Q: The target is a UTRA domain-containing protein from Nocardiopsis endophytica, possibly a single domain of it: MPHALTNWALGHPVNPLTARGVAVDKTVPPDDVRRVFGLACGVPMLQRSRRYTDAAGETVQLATSFLPLEAIGQWAWRTDTGPGGVYARLADMGLEPVRFREELRTRLPSEKEEAAFGSPGPVAAITRTAYSADEEPVEVARLVLAGHRHVLSYSFTV

The starting minibinder is: GITKEEFLEGLREIIRQLRELGLPNADGAIALLQRLIDRLEETDDDDDDEVNDLMNQIQNQAYDIADMYPLPPPLLAFIFRLFREYRRRR

Here is the predicted structure of the unmutated complex.
Amino acid sequence: MPHALTNWALGHPVNPLTARGVAVDKTVPPDDVRRVFGLACGVPMLQRSRRYTDAAGETVQLATSFLPLEAIGQWAWRTDTGPGGVYARLADMGLEPVRFREELRTRLPSEKEEAAFGSPGPVAAITRTAYSADEEPVEVARLVLAGHRHVLSYSFTV
Amino acid sequence: GITKEEFLEGLREIIRQLRELGLPNADGAIALLQRLIDRLEETDDDDDDEVNDLMNQIQNQAYDIADMYPLPPPLLAFIFRLFREYRRRR
């Protein structure tokens, strides 16, 4: 059966990004993340990291989420968080995000990031903080995007 | 709350914006979301169980896209607000 011809004949290139190397750790967060949650120095959080690869297996994005240990269920320790991911699981717990704050920075990659992307080219680094009701922070995501693989595009209606 | 037609219009707008972004390797994920939306449109409004099931699948797909791709903040906010407003009606 000619697989490539069959996929073309259906007219739907099905090449979503694939999450790989999912790791769940208890770790001391960076200072900026710590301050968002109002934590003392040295207090650990749950860290979830993964990398996203394209259909060719190339890493295009690194993602790390920090979650407070008290605010999570057993789902957060699993590598597979189920359909809808972290946001859906937070919603199941009554902690659905109602506000986001994002900070975007461009920079050169760290050595680890350069090795993961296979490129010394610049990255876009996004820190996204999710808040549930009453300004309660529930998750900080750090996204690192290979700059030559992404366009960040914004369109508004006013 | 919002009506089913307002919800469907919101979902179509989400699809339009996702396609306009030119996200790499996103065509399959967006196509799946579109197919779920089409099924919801075809579903009898009185079939509460099927409507709820489709809404959950649509929400999960939209949240997976939001986790997978760095969506612009206004679109991200719109996604979360749209589902919250429709659930409030139901």
């Amino acid at each position: 059966m000619p697989h490539a011809l069959t996929n073309w004949a259906l007219g739907h290139p099905v090449n979503p990004l694939t999450a790989r190397g999912v790791a769940v750790d208890k770790t001391v967060p960076p200072d900026d993340v710590r301050r968002v949650f109002g934590l003392a120095c040295g207090v650990p959080m749950l860290q979830r990291s993964r990398r996203y690869t394209d259909a060719a297996g190339e890493t295009v994005q690194l993602a790390t989420s920090f979650l407070p240990l008290e605010a999570i269920g057993q789902w957060a320790w699993r590598t597979d968080t189920g359909p809808g991911g972290v946001y859906a699981r937070l919603a199941d717990m009554g902690l659905e995000p109602v506000r986001f704050r994002e900070e975007l920075r461009t920079r050169l990659p760290s050595e680890k990031e350069e090795a993961a992307f296979g490129s010394p080219g610049p990255v876009a680094a996004i820190t996204r903080t999710a808040y549930s009701a009453d300004e309660e922070p529930v998750e900080v995501a750090r996204l690192v995007l290979a700059g030559h693989r992404h366009v960040l595009s914004y369109s508004f209606t006013v | 709350g919002i009506t089913k037609e307002e919800f469907l219009e919101g979902l179509r707008e989400i699809i339009r914006q996702l396609r306009e972004l030119g996200l790499p390797n996103a065509d399959g994920a967006i196509a799946l979301l579109q197919r779920l939306i089409d099924r919801l449109e075809e579903t009898d409004d009185d079939d509460d169980d099927e409507v709820n099931d489709l809404m959950n699948q649509i929400q999960n797909q939209a949240y997976d896209i939001a986790d997978m791709y760095p969506l612009p903040p206004p679109l991200l906010a719109f996604i979360f607000r749209l589902f919250r407003e429709y659930r409030r009606r139901r």

A: All structures and binding outcomes here are computed predictions, not experimental measurements.

Q: What does Y69A do in the first trial?

A: It is predicted to be harmless, so the parent sequence, the best design so far, stays. The binder's loop residue Tyr69 lies against target Leu17. With alanine the binder shifts, making a backbone hydrogen bond to target Arg128 and new contacts with Tyr87, which may compensate.

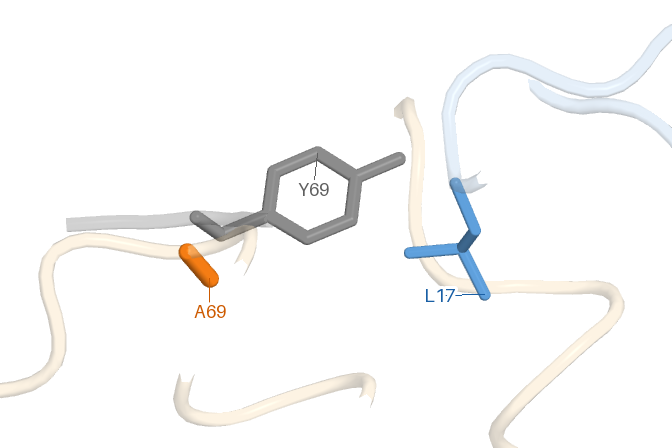
Y69A near target Leu17, with the old side chain gray, the new one orange and target residues blue. The close-ups each come from a single predicted structure, whose polar contacts are dashed; a bond that most other predictions lack is treated as absent in the text.

Q: And Y63Q?

A: The binder is far less likely to bind, by the model, and cannot be placed reliably. Its Tyr63, in helix 3, rests against target Gly84, Tyr87 and Ala88 and hydrogen-bonds to Glu96. Glutamine can hydrogen-bond too, but probably cannot replace the ring's broad surface.

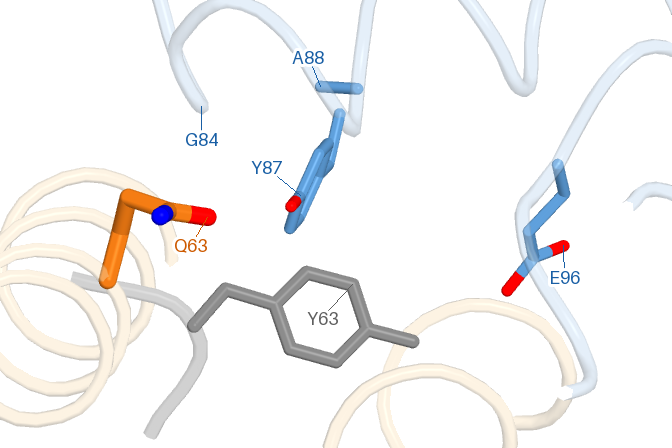
Y63Q with target Gly84, Tyr87, Ala88 and Glu96.

Q: How does L21S+A66I+F80Y fare?

A: It is predicted to destabilize the complex greatly, leaving the docking uncertain. In the parent sequence, Leu21 touches target Ser153, Ala66's backbone bonds to Arg128, and Phe80 sits among Tyr87, Pro97 and Phe100. This trial cannot separate the mutations' effects.

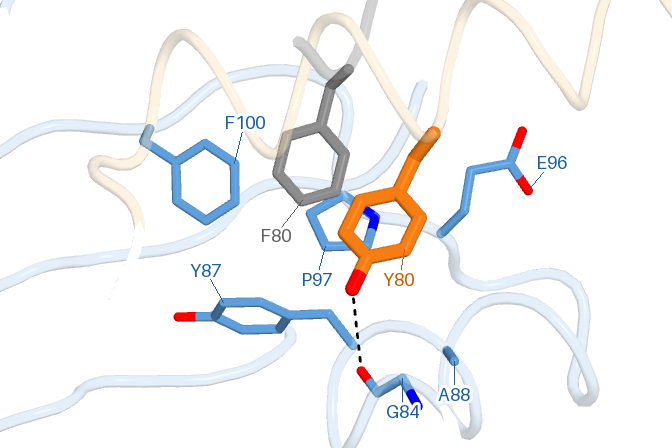
F80Y with target Tyr87, Pro97 and Phe100.

Q: What about P72K+R84Q?

A: The pair is predicted to be harmful. Binder Lys72 keeps the proline's contact with target Tyr154 and bonds to Ser155's backbone, but the neighboring Pro73 and Pro74 lose Tyr154 and Phe156. Binder Gln84 only grazes target Val98, where arginine rested. A looser loop or the shorter side chain could be responsible.

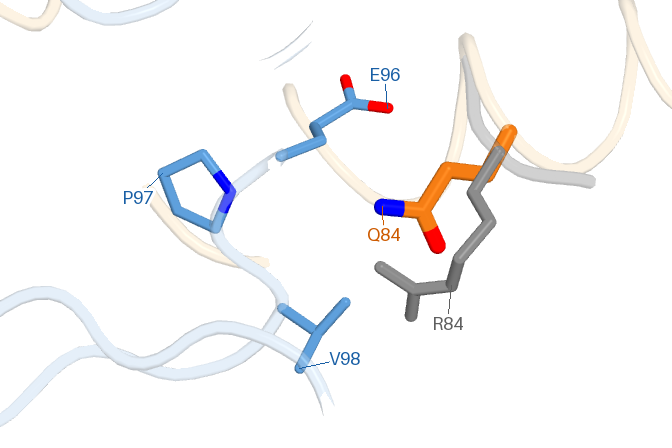
R84Q with target Glu96, Pro97 and Val98.

Q: What comes of N25Y?

A: It is predicted to stabilize the complex and enters the parent sequence. The binder's loop residue Asn25 touches only target Leu17, while tyrosine also reaches Asp54, Val60 and Arg149, hydrogen-bonding to the arginine. The binder settles differently, with Ala66 and Asp67 meeting target Tyr87, though Asp67 loses its bond to Tyr52. The ring probably fills space that asparagine leaves open.

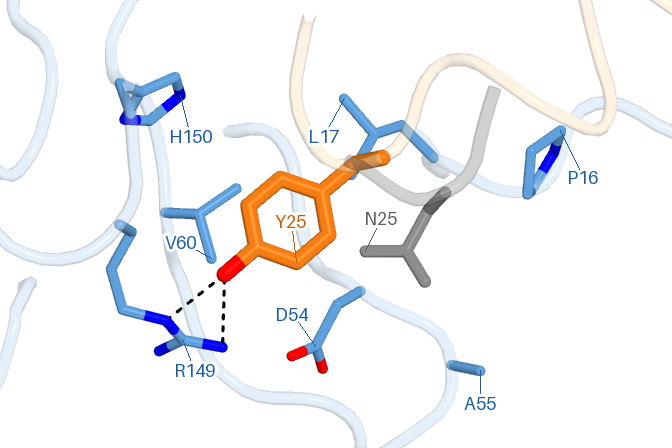
N25Y with target Leu17, Asp54, Val60 and Arg149.

Q: And Y25S+D67V+L71Q?

A: This variant is much less likely to bind, by the model, with no dependable placement. Serine removes binder Tyr25's ring, and valine cannot form Asp67's salt bridge to target Arg50. Binder Leu71 is only marginally at the interface. The first two losses are plausible causes, but neither is isolated.

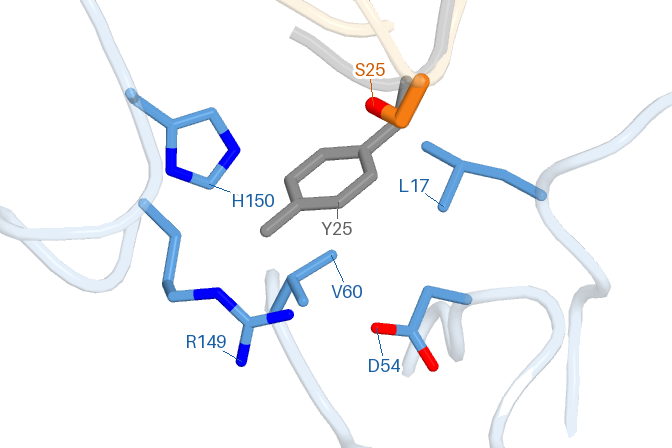
Y25S laid onto the parent sequence's pose, with target Leu17, Asp54, Val60 and Arg149.

Q: What does L21I+R39K do?

A: These conservative mutations are predicted to be harmful. Binder position 21, in helix 1, trades light contact around target Ser153 for a brush with Thr6, while position 39 has no lasting contact either way. The binder moves and its Tyr25 loses target Leu17 and Asp54, which may explain the decline.

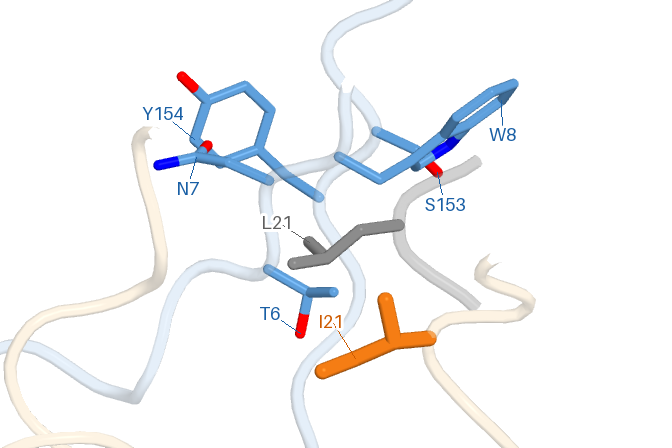
L21I with target Thr6, Ser153 and Tyr154.

Q: How about L32E+D67E+M68I?

A: The combination is predicted to be helpful, and all three are carried forward. In helix 3, binder Glu67 keeps the salt bridge to target Arg50, adds a bond to Val86's backbone and no longer sits close to the like-charged Glu139. Binder Ile68 retains methionine's contacts with target Leu17, Tyr52 and Gln61 and adds His3, while Glu32 gives up Trp8. Glutamate's longer reach at 67 may help, though the credit cannot be divided.

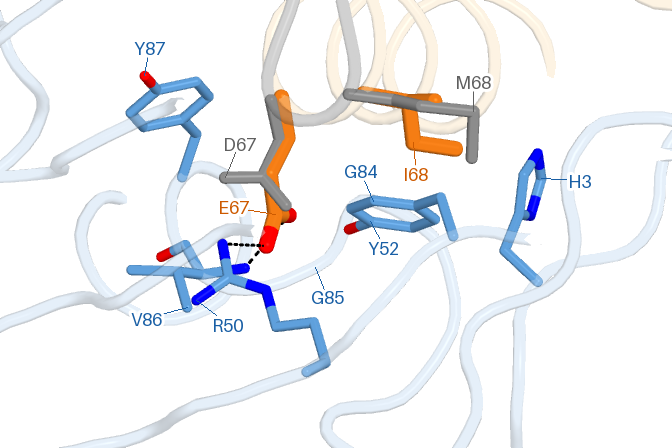
D67E and M68I with target His3, Arg50, Tyr52, Val86 and Tyr87.

Q: What happens with D64E+L71I?

A: The binder is more likely to bind, by the model, and both mutations join the parent sequence. Its Glu64 still bonds to target Gly84's backbone but loses aspartate's bonds to His3 and Gly85. Ile71, like leucine, just skims target Glu102 and Arg128. These contacts do not explain the gain.

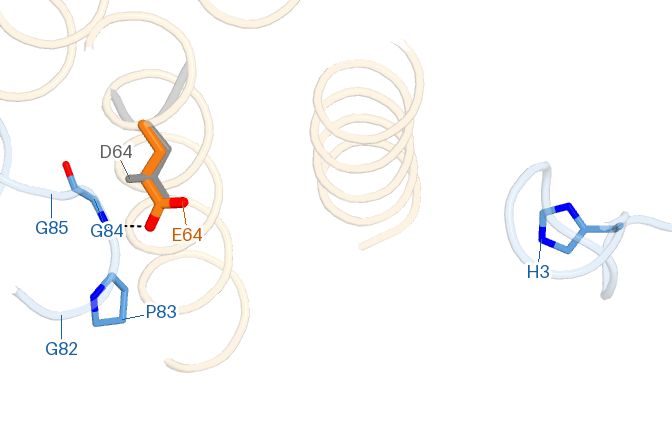
D64E with target His3, Gly84 and Gly85.

Q: And P24E+A31E?

A: The pair is predicted to be harmless but no better, and is not kept. Binder Glu24 lies more closely against target His150 than proline does, and Tyr25 gains contacts with His150 and Arg149's backbone. Binder position 31 stays clear of the target. Extra contacts need not improve a prediction.

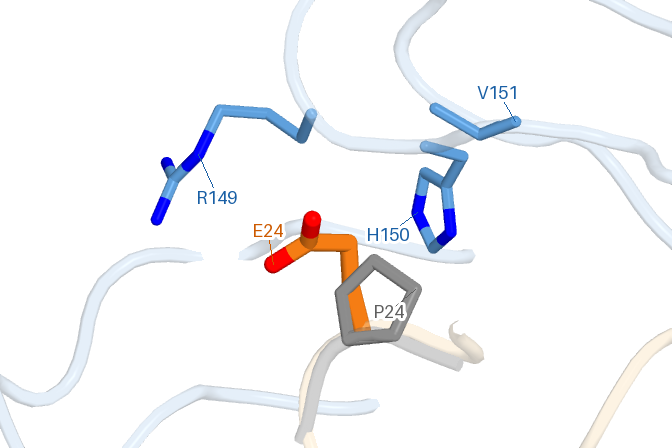
P24E with target Arg149, His150 and Val151.

Q: What does F80Y do alone?

A: It is predicted to be very harmful. Tyrosine in the binder's helix 4 meets the same target Tyr87, Pro97 and Phe100 as phenylalanine, so lost contacts are not the explanation. The added hydroxyl may be costly to bury in this largely nonpolar site. This could also account for the earlier trial containing F80Y.

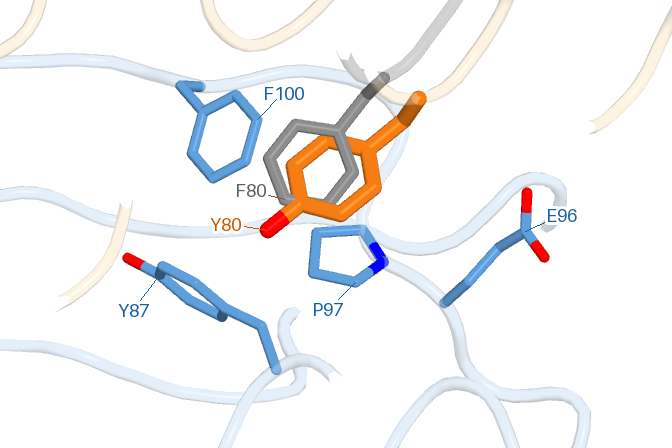
F80Y with target Tyr87, Glu96, Pro97 and Phe100.

Q: How does A31E+R35F+F83I turn out?

A: It is predicted to leave the complex about as stable, so the parent sequence stands. Binder Phe35, in helix 2, reaches target Trp8, and Arg84 gains a salt bridge to target Glu96, without net benefit. Binder positions 31 and 83 have no persistent target contact before or after.

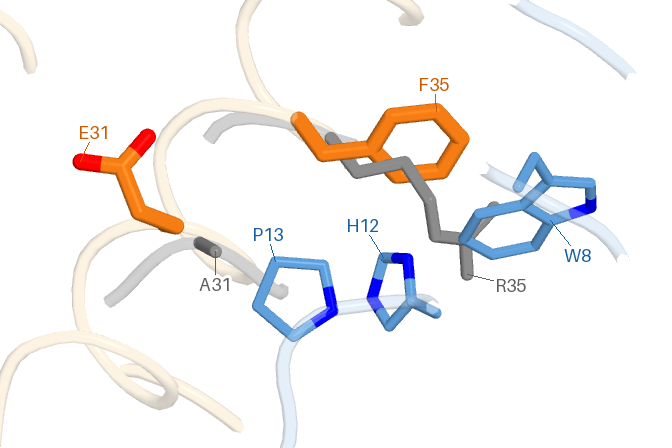
R35F and A31E with target Trp8, His12 and Pro13.

Q: What about N60K+P70K+I71L?

A: A large destabilization of the complex is predicted, with no trustworthy arrangement. Binder Asn60 normally rests against target Pro83 and Gly84, and Pro70 against Leu145 and Leu152. A flexible, charged lysine seems ill suited to those leucines, but it is not tested alone. Leucine at binder position 71 is tolerated in earlier designs.

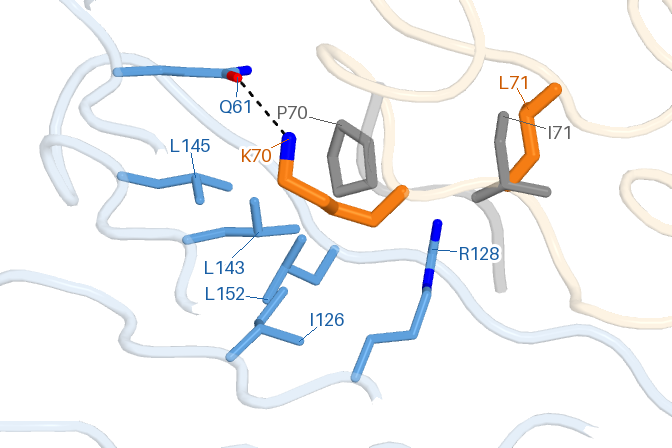
P70K and I71L with target Arg128, Leu145 and Leu152.

Q: And A31E by itself?

A: It is predicted to be neutral and is not adopted. Neither side chain at this spot in the binder's helix 2 engages the target, consistent with both earlier trials containing it.

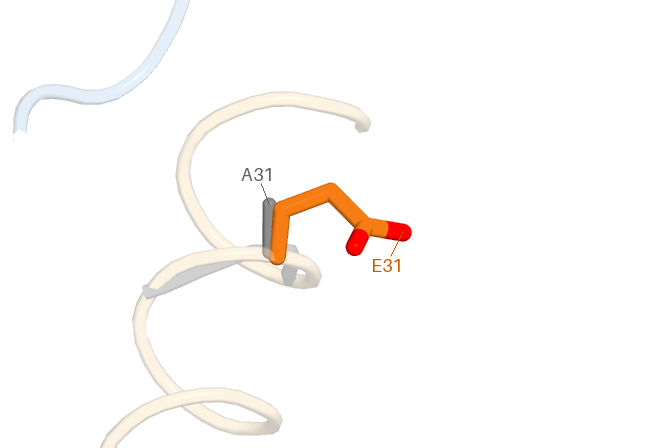
A31E, with no target residue near enough to draw.

Q: What follows from Y25K+Y63I+R87Q?

A: By the model, binding becomes far less likely, and the binder's location is unclear. The mutations remove both tyrosine rings, Tyr25's hydrogen bond to target Arg149, and the links from binder Tyr63 and Arg87 to target Glu96. Earlier trials suggest both tyrosines matter, but their shares here are unknown.

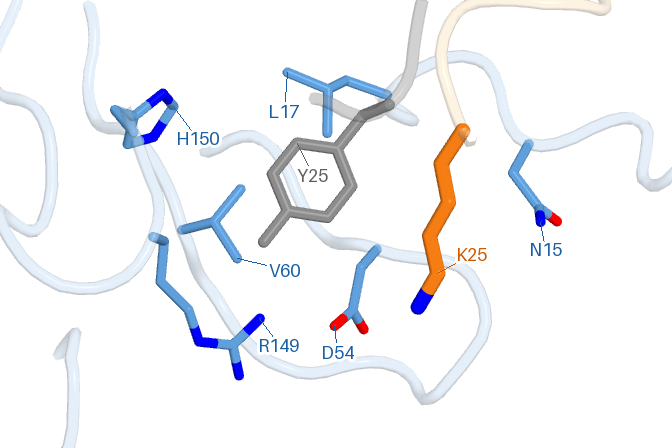
Y25K overlaid on the parent sequence's pose, with target Leu17, Asp54, Val60 and Arg149.

Q: How does N60Q+I68H+L76E do?

A: It is predicted to be severely harmful, and no reliable complex emerges. Binder Leu76 lies against target Phe100 and Arg128, so glutamate could put a charge beside a nonpolar ring and near Glu102. Histidine may fit poorly where binder Ile68 meets target Leu17 and Tyr52, and glutamine lengthens the side chain facing Pro83. Any could contribute.

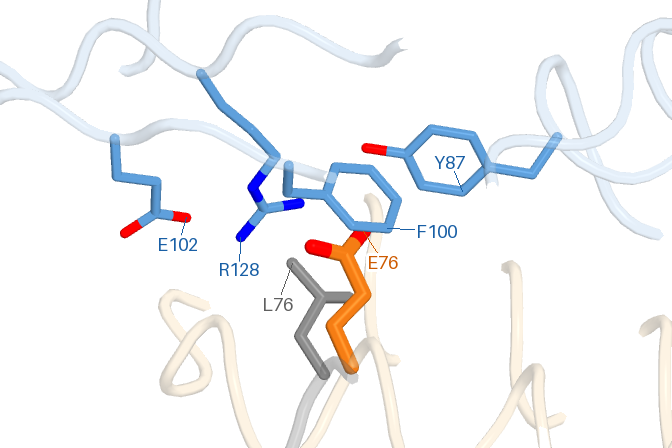
L76E overlaid on the parent sequence's pose, with target Phe100, Glu102 and Arg128.

Q: And E64Y+E67W?

A: The pair is predicted to destabilize the complex. Binder Tyr64 loses the hydrogen bond to target Gly84 and makes only glancing contact. Trp67 touches target Arg50, Val86, Tyr87 and Glu139, but forfeits the salt bridge and the backbone bond. Bulk apparently does not replace these polar interactions.

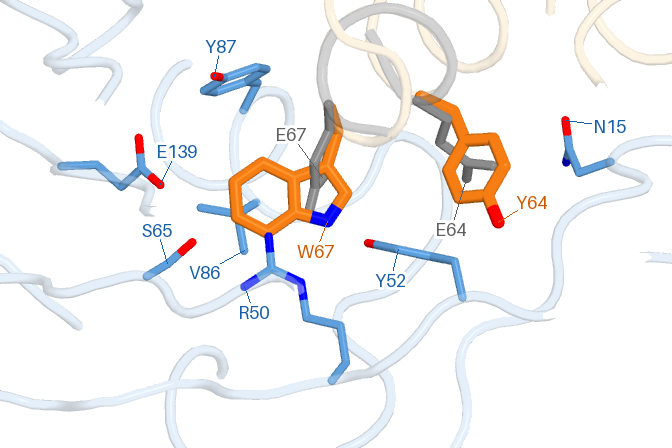
E67W and E64Y with target Arg50, Val86, Tyr87 and Glu139.

Q: Which design is best overall?

A: The one carrying N25Y+L32E+D64E+D67E+M68I+L71I, which is far more likely to bind than the start, by the model, and has a confidently predicted interface: GITKEEFLEGLREIIRQLRELGLPYADGAIAELQRLIDRLEETDDDDDDEVNDLMNQIQNQAYEIAEIYPIPPPLLAFIFRLFREYRRRR

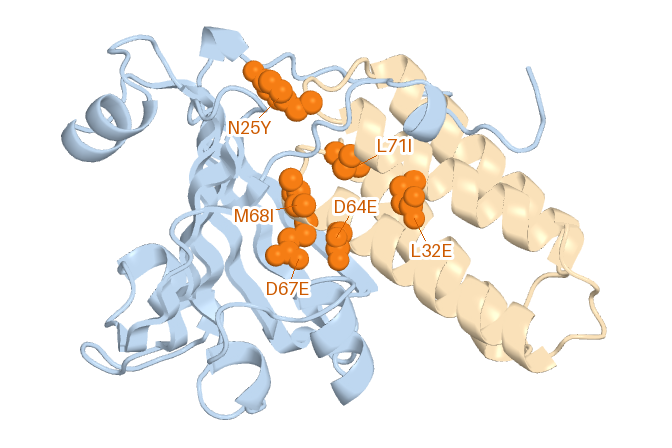
The final complex, with the target pale blue, the binder pale orange and side chains that differ from the start as orange spheres.

Q: What does this target want from a binder?

A: The predictions most clearly favor three aromatic binder residues, each supported by a single mutation. They are tyrosine at 25 against target Leu17, Val60 and Arg149, tyrosine at 63 against Tyr87 and Glu96, and phenylalanine at 80 beside Pro97 and Phe100.

Combined mutations give less certain support for acidic side chains at binder positions 64 and 67, preferably glutamates, facing target Gly84's backbone and Arg50. They also favor nonpolar residues at 68, 70 and 76, against target Tyr52, Leu145 and Phe100 respectively, and keeping binder Leu21, Pro72 and Arg84. Binder position 31 tolerates glutamate, and 69 tolerates alanine in the starting design.

The predictions argue against a hydroxyl on the binder's ring at 80 and against losing the ring at 25 or 63. More tentatively, they disfavor charges at 70 or 76 and bulky aromatics in place of the acids at 64 and 67.